# Side-chain choices for a nanobody against a peptidase A2 domain

How does a binder cover a surface where oily and polar groups lie side by side? The site considered here, on a peptidase A2 domain-containing protein from candidate-phyla bacteria, mixes leucines, isoleucines, prolines and tyrosines with asparagines and acidic residues. Burying nonpolar groups is generally favorable, but a polar group stripped of water needs a new partner.

Target sequence: MQYAKFPFTSIGKTYLGTISRPYALIEIGSKHISYWIPAEAIVDTGADYTLFPRNYADLLNVNLNIECKPDTTLGVGGSETIYLCKNLVKIKIGQWQKIVPVGFLERNDVPLLLGRLGCLEVFRLLFNNQITYFDGEK

Starting nanobody: QVQLQESGGGLVQAGGSLRLSCAASGNTFSRRSYGWYRQAPGKEREFVAAIFLGGSTKYADSVKGRFTISRDNAKNTVYLQMNSLKPEDTAVYYCASDGGRYWGQGTQVTVSS

This is the structural model for those sequences.
Amino acid sequence: MQYAKFPFTSIGKTYLGTISRPYALIEIGSKHISYWIPAEAIVDTGADYTLFPRNYADLLNVNLNIECKPDTTLGVGGSETIYLCKNLVKIKIGQWQKIVPVGFLERNDVPLLLGRLGCLEVFRLLFNNQITYFDGEK
Amino acid sequence: QVQLQESGGGLVQAGGSLRLSCAASGNTFSRRSYGWYRQAPGKEREFVAAIFLGGSTKYADSVKGRFTISRDNAKNTVYLQMNSLKPEDTAVYYCASDGGRYWGQGTQVTVSS
Repeated sequence: MQYAKFPFTSIGKTYLGTISRPYALIEIGSKHISYWIPAEAIVDTGADYTLFPRNYADLLNVNLNIECKPDTTLGVGGSETIYLCKNLVKIKIGQWQKIVPVGFLERNDVPLLLGRLGCLEVFRLLFNNQITYFDGEK
Repeated sequence: QVQLQESGGGLVQAGGSLRLSCAASGNTFSRRSYGWYRQAPGKEREFVAAIFLGGSTKYADSVKGRFTISRDNAKNTVYLQMNSLKPEDTAVYYCASDGGRYWGQGTQVTVSS
């Protein structure tokens, strides 16, 4: 079953050529809100967790200090504090919908990332000809 | 930091139109997504419309076909064209960058029956 497919989004030219990113148009929610928020997220198989900029906690009405556990994550620029939340955040990718464990970063100057745990790793995920396919198991 | 300033709100009769503007400061306007949210008194803030980096747009079901989001990179401005307005559209409308990373102060839209 194919749940969704998304073409890459061109983000511009560099000295090395045109850069296109595997964005997915998703919907996010939580147990604390009654509606869905459309968002774009980078499909990032290098990320352990689905990662949100800090301000998404406000949009999803998630109290980081009460409902999440602080931890440390390592990125290209060094370590960062992350707030790990389970059983709170809902994600729709096409027809696929699940509660997904997520992390909220302390800063807002990062993109929303779809990571492996409880999310990307449950799909037959394919990059083909600058399209990302989200397929089900046989 | 990004600063967002909304304008264009006001009082309008049902069936009328308004165009909201959101002026963005900073030199990264073309690299950001923008959206509009609204909040009526005593209600949750709700998503209205978004325009993403690739030019894709998304709308809440309640406004599809009536509202149009657009952007002008030369003017660092995001617009929300609101047509066929209903009293239910009465709210404070907020411009947001990157799904709520930065927020404007809001502009009041009041639709009289």

All structures and binding outcomes here are computed, and none comes from measurement. Each mutant is built on the running best and compared with it. At first that is the starting nanobody, which the prediction cannot place on the target with confidence.

## Phe52Asn

With Phe52Asn in CDR2, the mutant comes out behind in the prediction. A small amide replaces an aromatic ring, but neither version has a reliable pose, so contacts cannot explain the loss.

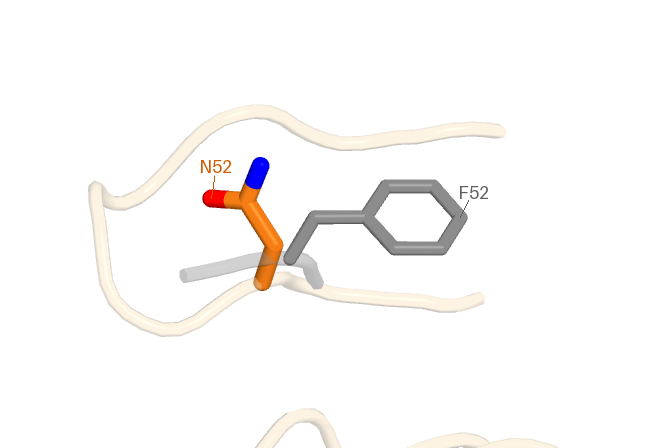
Phe52Asn, with the old binder laid onto the new pose, the old side chain gray and the new one orange; target residues, blue in other close-ups, are too distant to draw. Here and below, any dashes link polar atoms that lie close in one sampled model; only those that persist from model to model count as bonds in the text.

## Gly100Asp

Gly100Asp puts a carboxylate into CDR3, and computed binding goes down. The nanobody's placement remains uncertain, leaving no particular contact to blame.

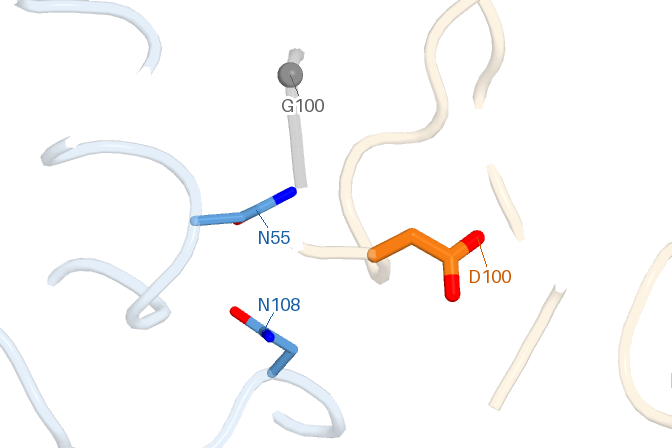
Gly100Asp near target Asn55 and Asn108, with the old binder laid onto the new pose.

## Gly100Leu

At the same position, Gly100Leu is predicted to stabilize the complex. A confident pose now emerges: binder Leu100 rests against Tyr56 and Leu59 of a target helix, and its backbone hydrogen-bonds to target Asn55. Leucine probably supplies a nonpolar surface for this helix that neither glycine nor aspartate can offer. This mutant becomes the running best.

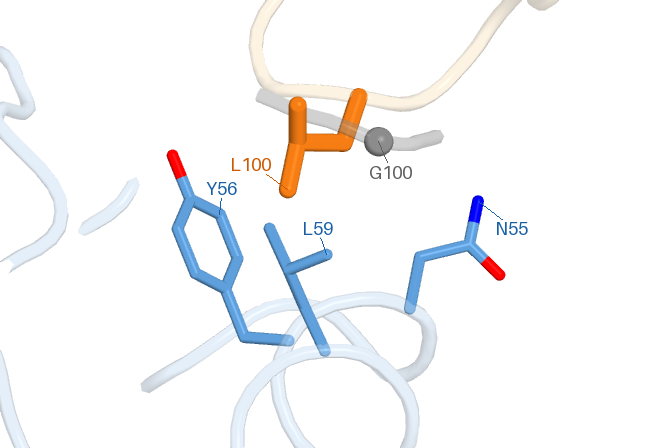
Gly100Leu with target Asn55, Tyr56 and Leu59.

## Gly99Asp

The neighboring swap Gly99Asp is predicted to destabilize the complex. Glycine only grazes target Tyr56, whereas aspartate lies against it and hydrogen-bonds both to it and to the backbone of target Leu112. Binder Trp103 also gains contact with target Leu59. The new bonds may fail to repay the cost of taking a carboxylate out of water.

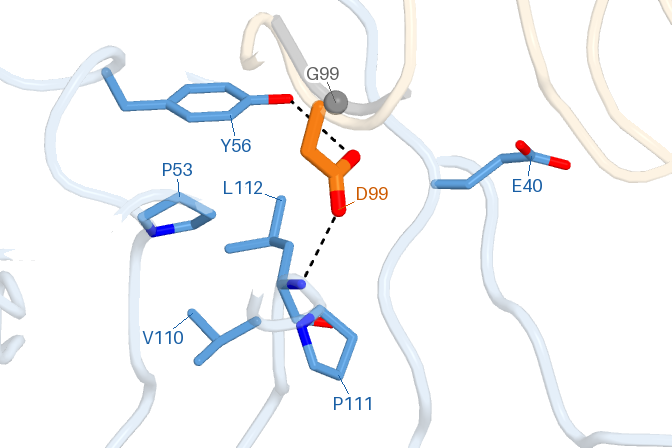
Gly99Asp among target residues including Pro53, Tyr56 and Leu112.

## Arg101Glu

Arg101Glu reverses a charge in CDR3, and computed binding goes up. Both side chains lie against target Asn108 and Asp109, so the contacts do not explain the gain, and an acid beside an aspartate is no obvious match. Glu101 is carried forward.

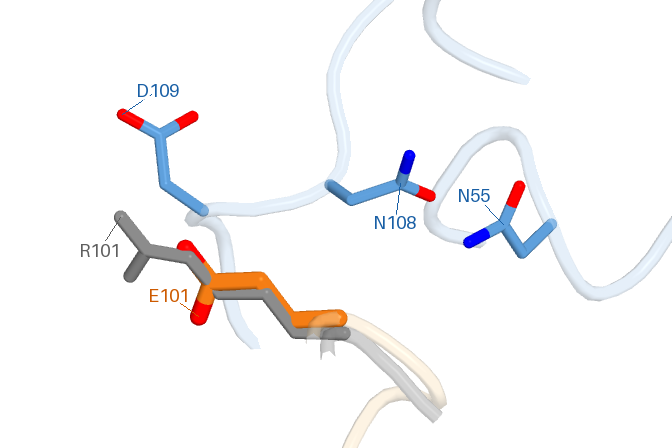
Arg101Glu with target Asn55, Asn108 and Asp109.

## Gly99Trp

The Gly99Trp mutant comes out ahead in the prediction. Where glycine just brushes target Pro53, Tyr56 and Asn108, tryptophan nestles against target Tyr23, Ile42, Pro111 and Leu112 and hydrogen-bonds to the backbone of target Glu40. Binder Leu53 loses its contact with target Tyr23.

Indole offers a broad nonpolar face and a hydrogen-bond donor, which plausibly suits this hydrophobic patch better than aspartate's charge or glycine's empty space. Trp99 joins the running best.

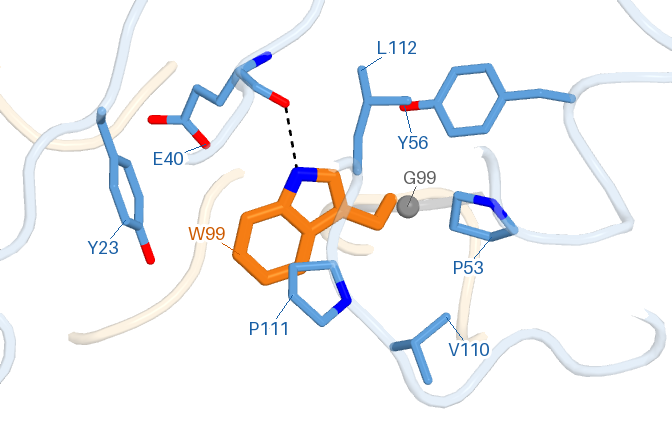
Gly99Trp among target residues including Tyr23, Glu40, Pro111 and Leu112.

## Arg32Glu/Asp98Gly

Together, Arg32Glu and Asp98Gly leave computed binding about the same. Position 32 in CDR1 has no lasting contact with the target in either form, while Gly98 in CDR3 gains a backbone hydrogen bond to target Tyr56 where aspartate has no steady partner. The swaps could be neutral or could cancel, and neither is kept.

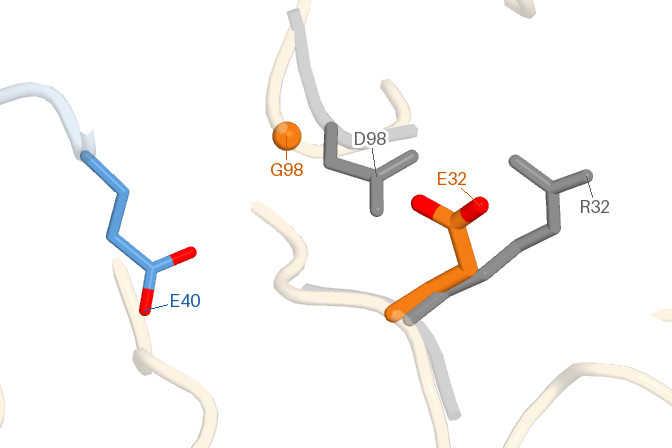
The Arg32Glu/Asp98Gly mutant with target Glu40.

## Gly54Asn/Thr57Leu

In CDR2, Gly54Asn/Thr57Leu is predicted to stabilize the complex. Binder Asn54 makes glancing contact with target Thr9 and Glu40, which glycine does not, and position 57 has no steady contact before or after. Such light contacts explain little, and neither swap can be credited alone. Both are carried forward.

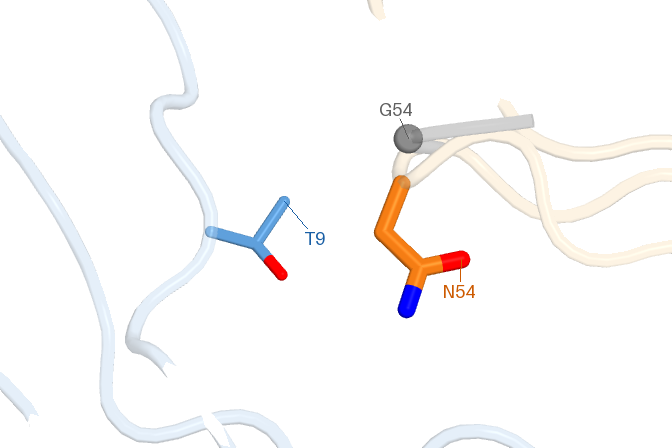
Gly54Asn beside target Thr9.

## Arg31Lys/Asn54Trp

With Arg31Lys/Asn54Trp, computed binding goes down sharply. In CDR1, lysine skims target Ile11 just as arginine does. Binder Trp54 reaches much further than asparagine, meeting target Phe6 and Tyr23 and hydrogen-bonding to target Thr9. Its bulk might disturb the fit around Tyr23, which binder Trp99 also touches, but the two swaps are not tested separately.

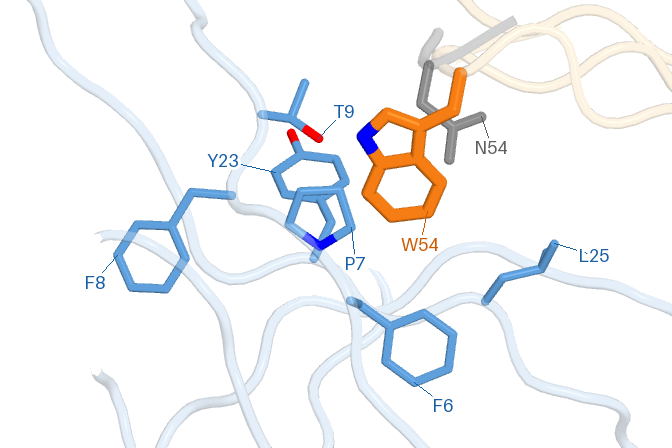
Asn54Trp among target residues including Phe6, Thr9 and Tyr23.

## Asn54Pro/Leu100Gly

The Asn54Pro/Leu100Gly mutant comes out far behind in the prediction and can no longer be placed reliably. Glycine removes the side chain that covers target Asn55, Tyr56 and Leu59, while proline restricts the CDR2 backbone where asparagine lightly meets target Thr9 and Glu40. The earlier gain from Gly100Leu makes the lost leucine a likely cause, though proline may contribute.

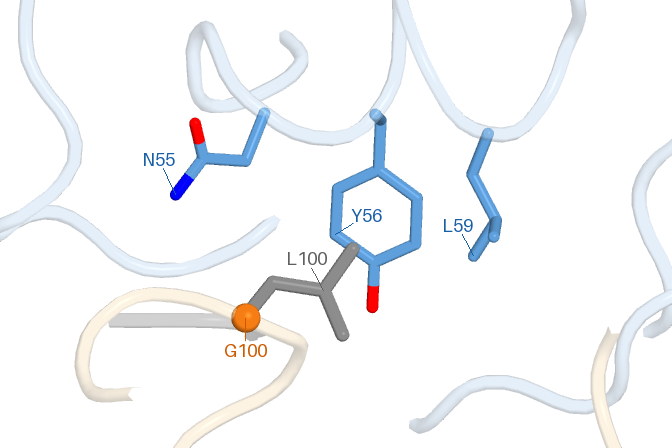
Leu100Gly with target Asn55, Tyr56 and Leu59, the mutant laid onto the earlier design's pose.

## Glu101Arg

Restoring arginine with Glu101Arg makes essentially no difference to computed binding. Contact with target Asn108 and Asp109 persists. Glutamate's earlier advantage does not recur in this background, which suggests that the position has no fixed charge preference. The running best keeps Glu101.

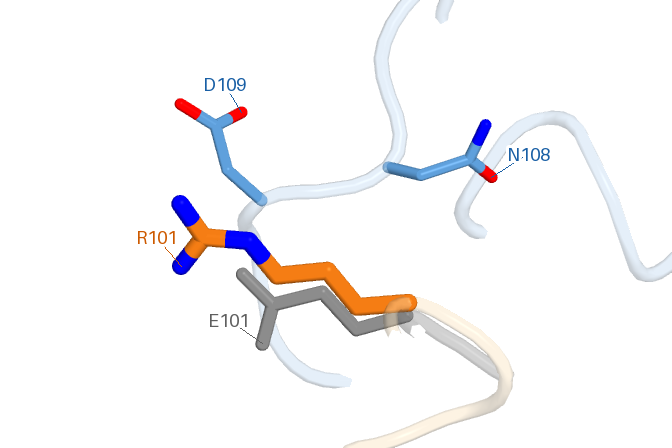
Glu101Arg with target Asn108 and Asp109.

## Leu100Asp

Leu100Asp is predicted to destabilize the complex severely. Leucine holds the target helix through side-chain packing and a backbone hydrogen bond, but with aspartate no dependable pose remains. The two side chains are similarly branched, so the likely trouble is a charge where target Tyr56 and Leu59 offer largely nonpolar surface.

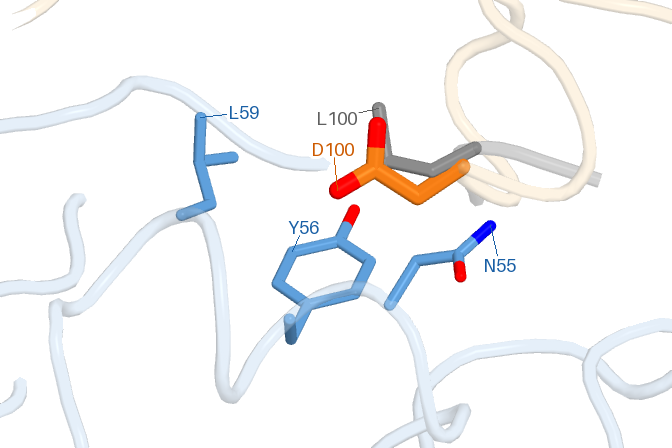
Leu100Asp with target Asn55, Tyr56 and Leu59.

## Leu53Ser

The CDR2 mutant Leu53Ser comes out roughly level in the prediction. Serine gives up leucine's packing against target Thr9, retains the backbone hydrogen bond to target Glu40 and adds one from its hydroxyl. Binder Arg31 also settles against target Ile11. The gains and losses seem to balance, and Leu53 stays.

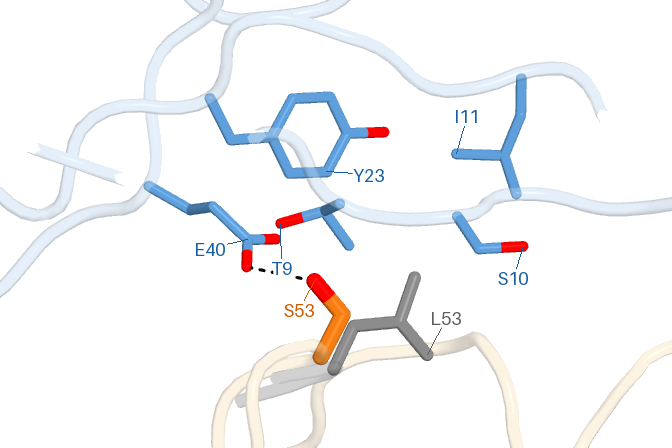
Leu53Ser among target residues including Thr9, Ile11 and Glu40.

## Leu100Arg

Leu100Arg introduces a long, positive side chain, and computed binding drops steeply. Leucine's fit against target Asn55, Tyr56 and Leu59 gives way to an uncertain pose. Since both signs of charge fare badly here, the helix appears to favor a nonpolar partner.

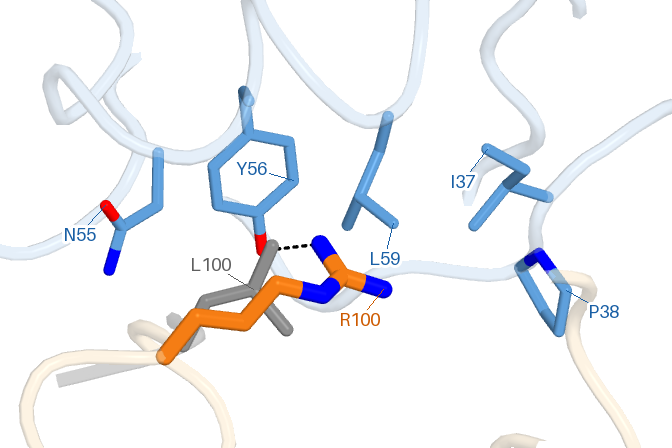
Leu100Arg with target Ile37, Pro38, Asn55, Tyr56 and Leu59.

## Asp98Arg/Glu101Gln

Replacing two CDR3 acids through Asp98Arg/Glu101Gln puts the mutant behind in the prediction. Binder Asp98 sits near the like charge of target Glu40. Arginine hydrogen-bonds to target Tyr23 but approaches target Arg21, perhaps trading one repulsion for another. Binder Gln101 keeps the contacts with target Asn108 and Asp109, while framework Phe47 loses contact with target Ile37. The loss cannot be assigned to either swap alone.

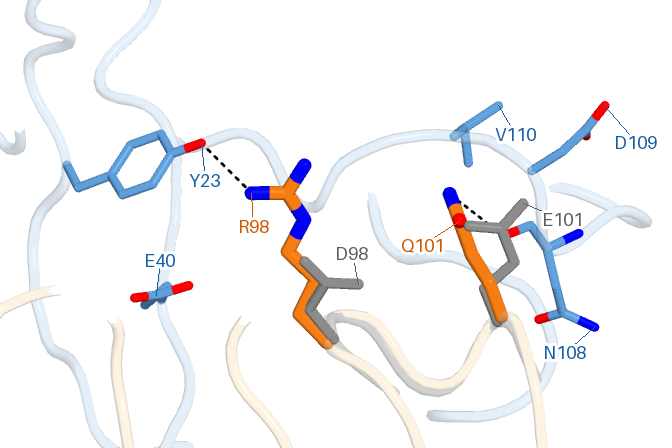
Asp98Arg/Glu101Gln with target Tyr23, Glu40, Asn108, Asp109 and Val110.

## Phe52Trp

Phe52Trp enlarges a CDR2 aromatic and is predicted to destabilize the complex. Either ring lies against target Leu25, Pro38, Ala39 and Glu40. With tryptophan, however, binder Phe47 parts from target Ile37 and binder Lys58 from target Leu25. The larger ring may push its neighbors away without finding new partners itself.

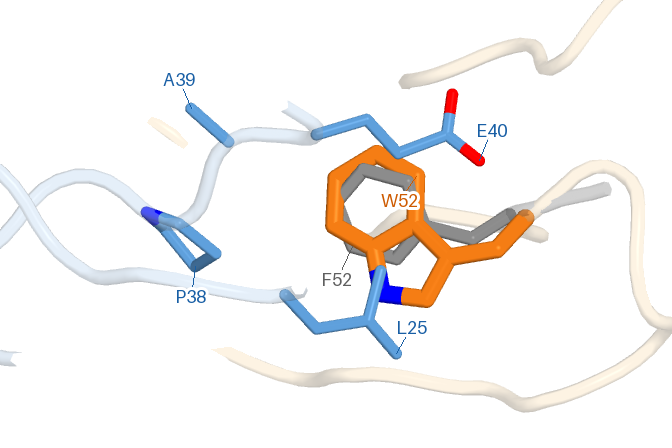
Phe52Trp with target Leu25, Pro38, Ala39 and Glu40.

## The final design

The overall best carries Gly54Asn/Thr57Leu/Gly99Trp/Gly100Leu/Arg101Glu. It comes out far ahead of the starting nanobody in the prediction, with a confidently modelled interface.

Final sequence: QVQLQESGGGLVQAGGSLRLSCAASGNTFSRRSYGWYRQAPGKEREFVAAIFLNGSLKYADSVKGRFTISRDNAKNTVYLQMNSLKPEDTAVYYCASDWLEYWGQGTQVTVSS

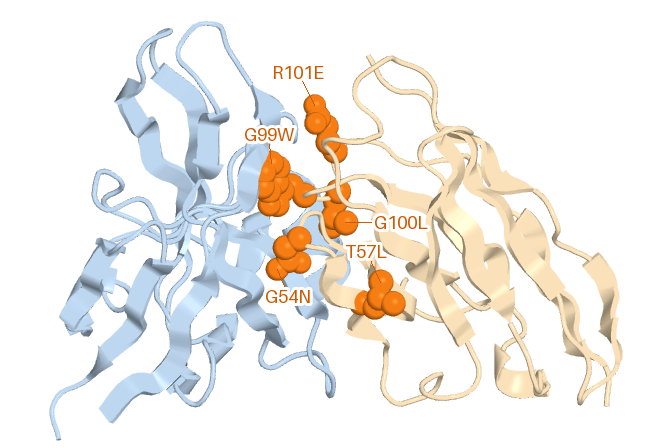
The whole final complex, with the target pale blue, the binder pale orange and the side chains that differ from the start as orange spheres.

## What this target wants from a binder

The predictions favor two adjacent hydrophobic anchors in CDR3. Binder Leu100 covers Tyr56 and Leu59 of the target helix while its backbone bonds to target Asn55. Binder Trp99 covers target Tyr23, Ile42, Pro111 and Leu112 and bonds to the backbone of target Glu40. Next to them, position 101 meets target Asn108 and Asp109 and, in the final background, accepts glutamate or arginine.

In CDR2, the predictions favor phenylalanine at position 52, over target Leu25 and the strand from Pro38 to Glu40. Position 53 takes leucine or serine, both of which keep a backbone bond to target Glu40. The modelled interface also includes binder residues that are never varied: Ser33 bonds to target Glu40, Tyr37 and Arg45 meet target Leu59, and Phe47 covers target Ile37 and Pro38.

The choices to avoid, as computed, are glycine or aspartate at binder position 99, glycine or either charge at 100, and asparagine or tryptophan at 52. Tryptophan or proline at 54 and arginine at 98 are suspect too, though each appears only alongside another swap. Added hydrogen bonds do not reliably raise computed binding on this surface, and the clearest preference is for nonpolar side chains sized to the patches they cover.